# Changing a minibinder against a CCL2-like lectin

The target is a CCL2-like lectin domain-containing protein from Pleurotus.

Target sequence: MASTTSRSAMFNQGTYYIVNRMLSSSGQKLALTFNGENNTVTVTLINATNQAWAIRDYSDGKTQTVSPVSSPHLQIGMGSGVIKVLSPGGYVWTLRNTPSGATYVRSTIQDGDVTVFWGLPEAQVDQAVGFGKEAANGNQRWVMIPA

Starting binder: DADKLIKSIEKILKKYAGQSPEVEKALKEFKILNAKVKAGNYTKAEYERFEKLQTFLDKAHIKQTLKDNQ

Every structure and binding outcome here comes from computation rather than experiment.

## E51->D + I62->P

How is binding affected by E51->D + I62->P? Very negatively, the prediction says. In the starting design, our incumbent, binder E51 only grazes target R21 and S100, while binder I62, also on helix 3, nestles among target V19, K29, I46, V143 and I145. The variant cannot be placed reliably on the target. Proline disrupts helices and offers less hydrophobic surface, making it the likelier cause, though the changes are not separated.

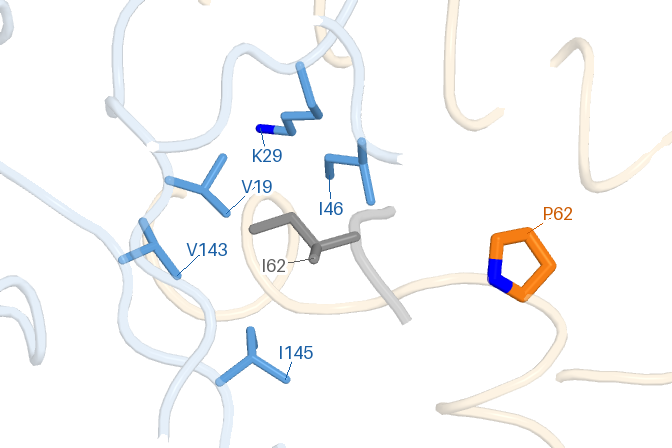
I62->P overlaid on the incumbent's pose, with the old side chain gray, the new one orange, and target V19, K29, I46, V143 and I145 blue. Dashes in these pictures mark polar contacts in a single prediction; only those that persist from model to model count as bonds in the text.

## L5->F

Is binding impaired by L5->F? Yes, predicted binding is impaired. Both side chains, on the binder's helix 1, merely brush target L23 and K29, but binder D1 loses its hydrogen bond to the backbone of target L23. The larger ring may nudge the binder's N-terminus out of place.

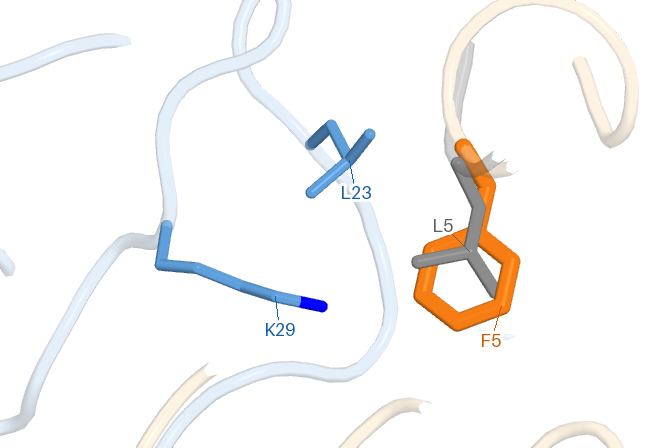
L5->F beside target L23 and K29.

## L5->F + K52->R

Does L5->F + K52->R strengthen binding? No, modelled binding gets weaker. Binder F5 now rests against target L23, yet the binder's D1 hydrogen bond is again missing. On helix 3, binder K52 lies against target S100, whereas arginine only skims P99 and S100. The added contact apparently fails to offset these losses.

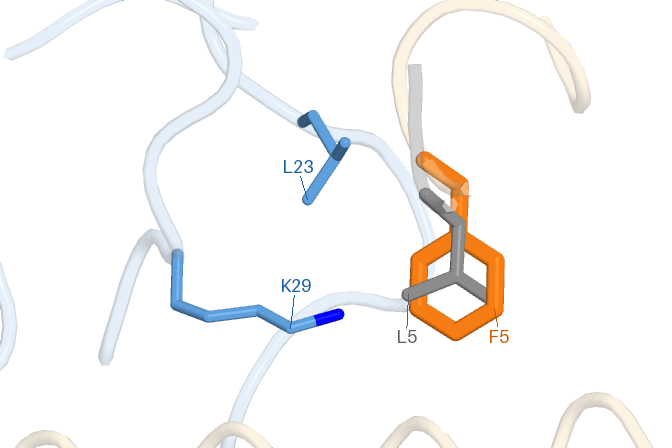
The L5->F change of this pair, with target L23 and K29.

## D58->Q

Can you tell whether D58->Q improves or worsens binding? It is predicted to worsen it greatly. Binder D58, on helix 3, forms salt bridges with target R21 and K29 and touches V143. Glutamine is longer and neutral, and no dependable binding arrangement emerges, which suggests that this basic patch needs a negative partner.

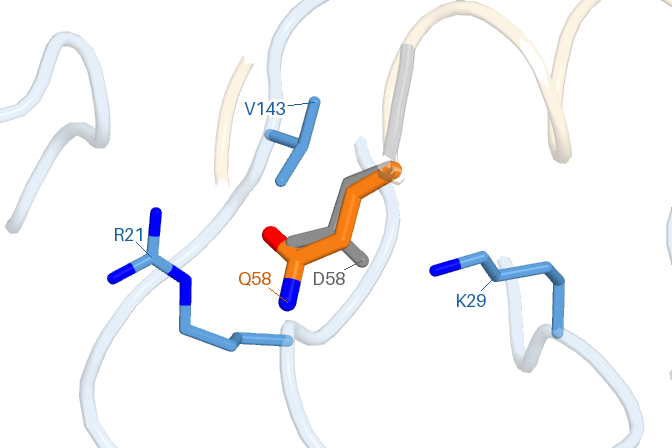
D58->Q overlaid on the incumbent's pose, with target R21, K29 and V143.

## L5->Q + D58->N

Would L5->Q + D58->N make this binder worse or better? Far worse, by prediction, with no trustworthy placement on the target. Asparagine keeps roughly the size of binder D58 but cannot make its salt bridges. That points again to charge, although making the binder's peripheral L5 polar could contribute.

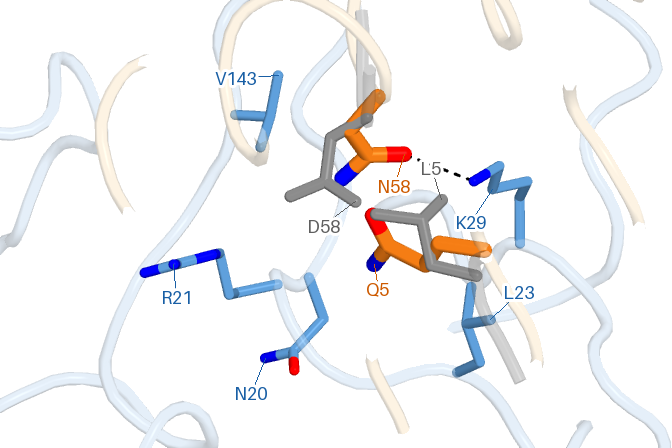
L5->Q + D58->N near target N20, R21, L23, K29 and V143.

## I62->P + N69->H

What happens to binding with I62->P + N69->H? It is expected to suffer badly. Proline again replaces the binder's well-surrounded I62, while histidine replaces N69, which hydrogen-bonds to the backbone of target I46. The variant's position is too uncertain to read new contacts, and either change could be responsible.

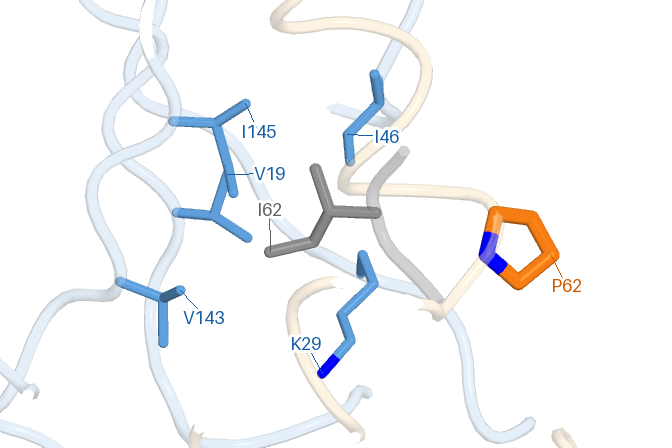
I62->P superimposed on the incumbent's pose, among target V19, K29, I46, V143 and I145.

## K59->I + K63->E

Does K59->I + K63->E impair binding? No, predicted binding is roughly preserved, and the incumbent stays. On helix 3, binder K59 contacts target V143 and I145, while isoleucine here reaches only I145. Binder K63 also touches I145, but glutamate makes no lasting contact. Neither lysine seems essential, although opposing effects could be cancelling.

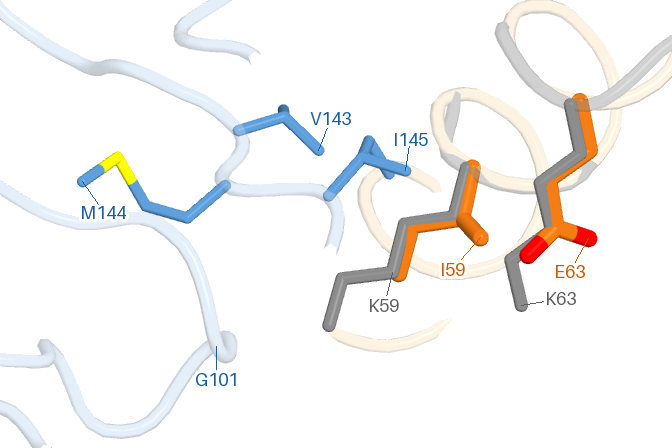
K59->I + K63->E with target G101, V143, M144 and I145.

## N69->Y

Does N69->Y strengthen the binder's hold? No, the computed hold is much weaker. Binder N69, near the end of helix 3, hydrogen-bonds to the backbone of target I46, and with tyrosine no convincing complex appears. A bulky ring probably cannot fit where the short amide meets that loop.

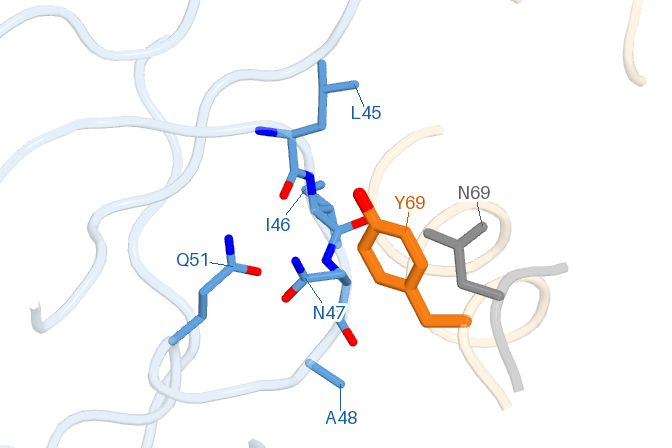
N69->Y overlaid on the incumbent's pose, near target L45, I46, N47, A48 and Q51.

## H61->Y + L66->K

Does H61->Y + L66->K improve or worsen binding? It sharply worsens predicted binding, leaving the binder's placement unresolved. In the incumbent's helix 3, H61 leans on target K29, and L66 covers target Y17 and I46. A charge on that hydrophobic patch is plausibly costly, but tyrosine's share is unknown.

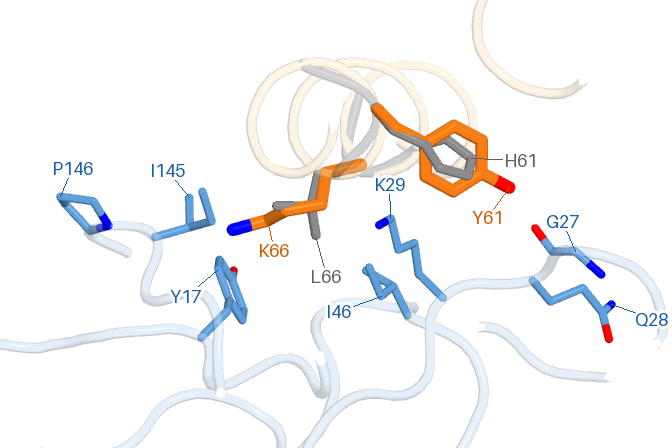
H61->Y + L66->K laid onto the incumbent's pose, with target residues including Y17, K29 and I46.

## T55->S

Hypothetically, would T55->S leave this binder worse at holding the target, or better? Much worse, according to the prediction. Serine keeps both hydrogen bonds of binder T55, from helix 3 to target R21 and the backbone of S100, but loses the contact with target G101. Threonine's extra methyl group seems to matter, perhaps by filling the space beside a glycine.

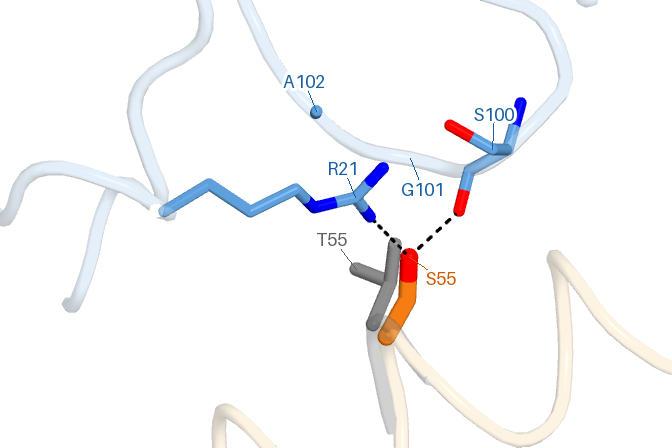
T55->S beside target R21, S100, G101 and A102.

## I62->L

How does I62->L affect binding? Very negatively in the prediction, which yields no reliable arrangement. Leucine matches isoleucine in size and suits a helix, but it branches at a different carbon. The target surface formed by V19, K29, I46, V143 and I145 therefore appears to select for shape as well as hydrophobicity.

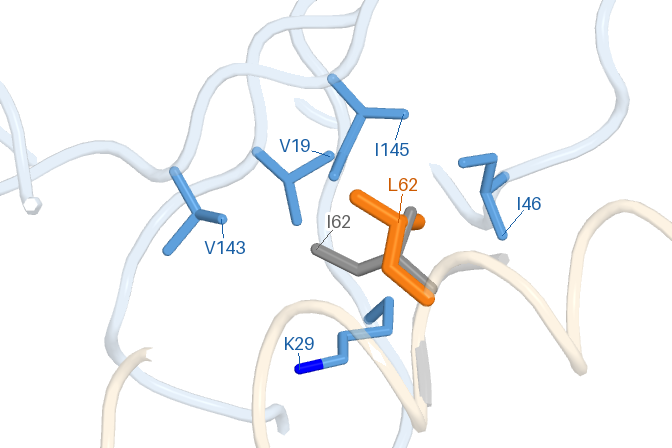
I62->L among target V19, K29, I46, V143 and I145.

## Q54->T + T55->E

Is binding impaired by Q54->T + T55->E? Yes, severely, as modelled. In the incumbent, Q54 on helix 3 lightly touches target R21, and T55 fits against the target's S100 and G101. The variant has no dependable placement. Glutamate may be too long for that spot, though neither change is isolated.

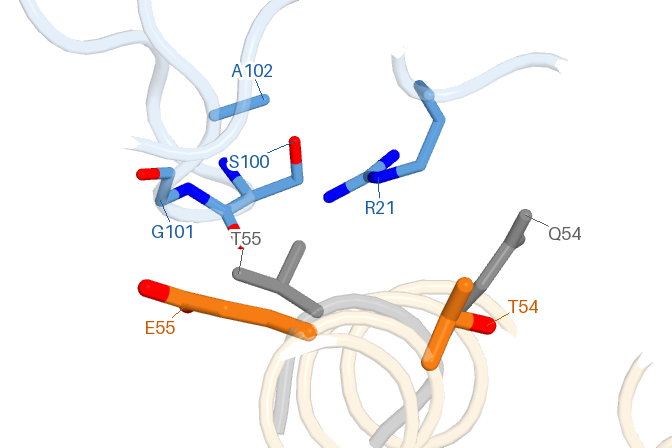
Q54->T + T55->E with target R21, S100, G101 and A102.

## D58->Y

Does D58->Y strengthen binding? No, predicted binding gets far weaker. Tyrosine hydrogen-bonds to the backbone of target N20 and lies against R21, L23, K29 and V143. Binder Q54 and T65 also gain hydrogen bonds, to target R21 and K29 respectively. But both salt bridges vanish, and binder I62 loses touch with target I46. The added contacts seem a poor substitute for matched charge.

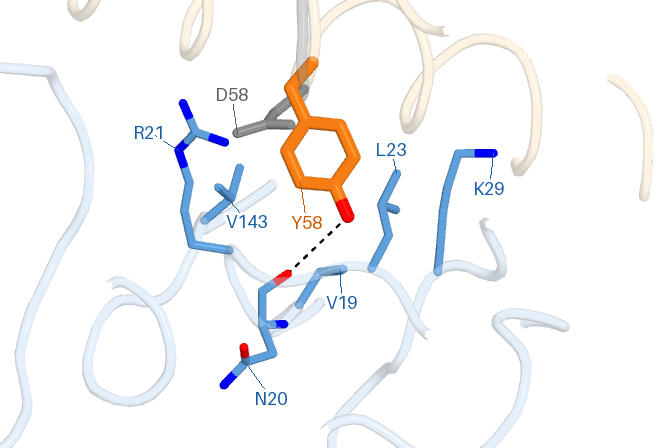
D58->Y with target V19, N20, R21, L23, K29 and V143.

## H61->L

Can you tell whether H61->L improves or worsens binding? It improves predicted binding, and this variant becomes the incumbent. Histidine and leucine both rest on target K29, so the contacts alone do not explain the gain. Leucine may better suit the hydrocarbon stretch of that lysine, or stabilize the binder's helix 3.

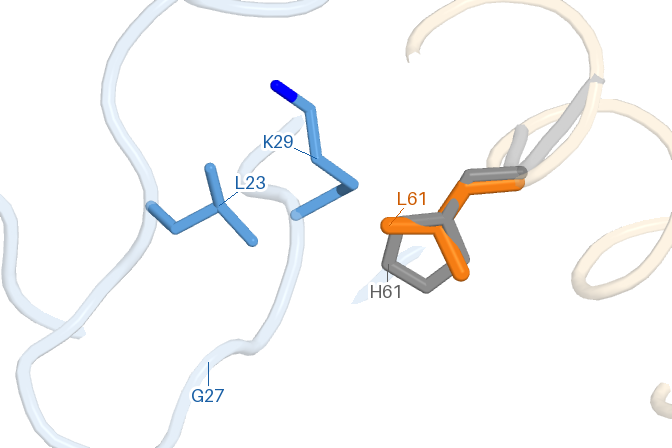
H61->L beside target L23, G27 and K29.

## D1->W

With L61 carried forward, would D1->W make the binder worse or better? Far worse, the computation says. Binder D1, in the N-terminal loop, touches target M22 and L23 and hydrogen-bonds to the L23 backbone. Tryptophan loses that bond and lies on target R21 and M22, while binder K4 shifts from target L23 to S25. The ring seems to dislodge a small polar anchor.

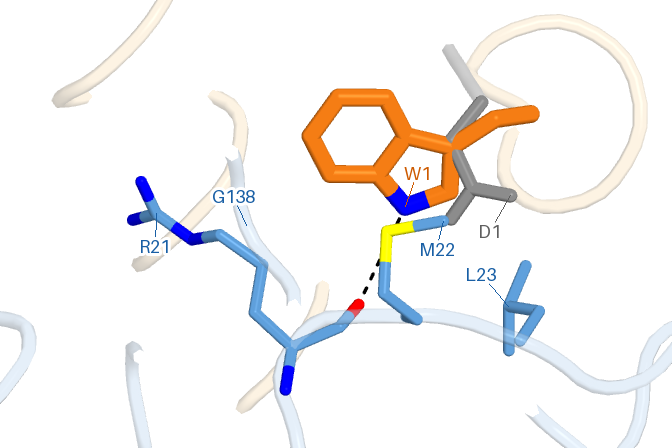
D1->W with target R21, M22, L23 and G138.

## L5->R + K59->H

How is binding affected by L5->R + K59->H? Negatively, by prediction. Where binder L5 just grazes target L23, arginine hydrogen-bonds to the backbone of target R21 but brings positive charge close to R21 and K29. Binder H59 keeps the lysine's contacts with target V143 and I145, and binder E51 gains a salt bridge with R21. Repulsion may outweigh the new bonds, though histidine cannot be ruled out.

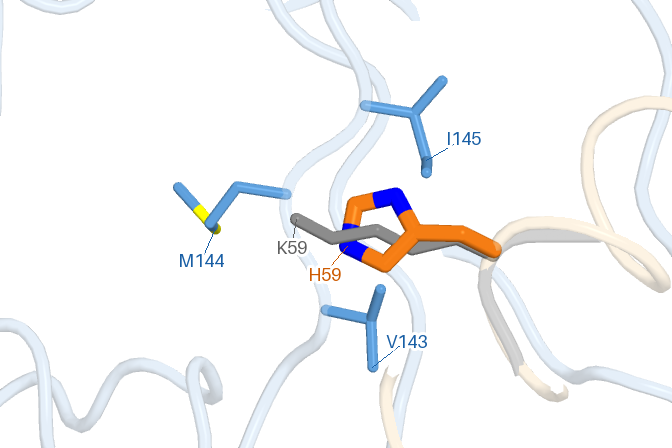
K59->H beside target V143, M144 and I145.

## Q54->Y + K59->I

Is binding impaired by Q54->Y + K59->I? Not at all; predicted binding is enhanced, and both changes join L61 in the incumbent. Binder Q54 rests on target R21, and tyrosine keeps that contact while adding a hydrogen bond to its backbone. Binder I59, like lysine, covers target V143 and I145, plausibly a better hydrophobic match. Target R21 also changes partners, gaining a salt bridge with binder E51 while losing its hydrogen bond to T55 and its salt bridge with D58. Neither change can be credited alone.

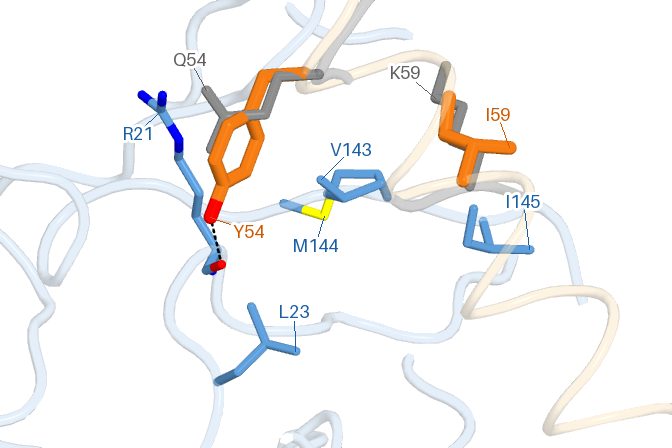
Q54->Y + K59->I with target R21, L23, V143, M144 and I145.

## Q54->Y + K59->I + H61->L

The best design overall carries these three changes. It is predicted to bind far better than the start, and its interface is modelled with confidence.

Final binder: DADKLIKSIEKILKKYAGQSPEVEKALKEFKILNAKVKAGNYTKAEYERFEKLYTFLDIALIKQTLKDNQ

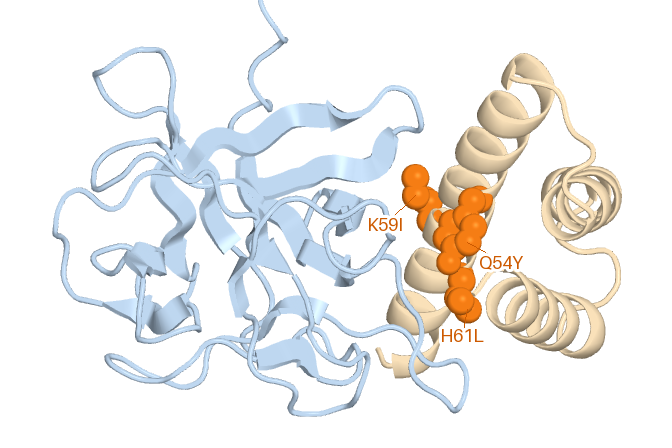
The whole final complex, with the target pale blue, the binder pale orange, and the side chains from Q54->Y + K59->I + H61->L as orange spheres.

So what does this target want? The predictions favor a helix that lays hydrophobic side chains across target Y17, V19, I46, V143 and I145. The binder's I62 is central, flanked by I59, T65 and L66, with L61 against target K29. Beside this patch, they favor an aspartate at binder position 58, paired with target K29, while Y54 and E51 engage target R21. They also favor compact polar binder residues that reach the backbone of target loops: D1 at L23, T55 at S100 and N69 at I46.

The predictions argue against removing the binder's charge at position 58, placing bulky rings at positions 1, 5 or 69, and even the conservative changes T55->S and I62->L. Less certainly, because the evidence comes from paired changes, they disfavor proline at 62, glutamate at 55, lysine at 66 and arginine at 5.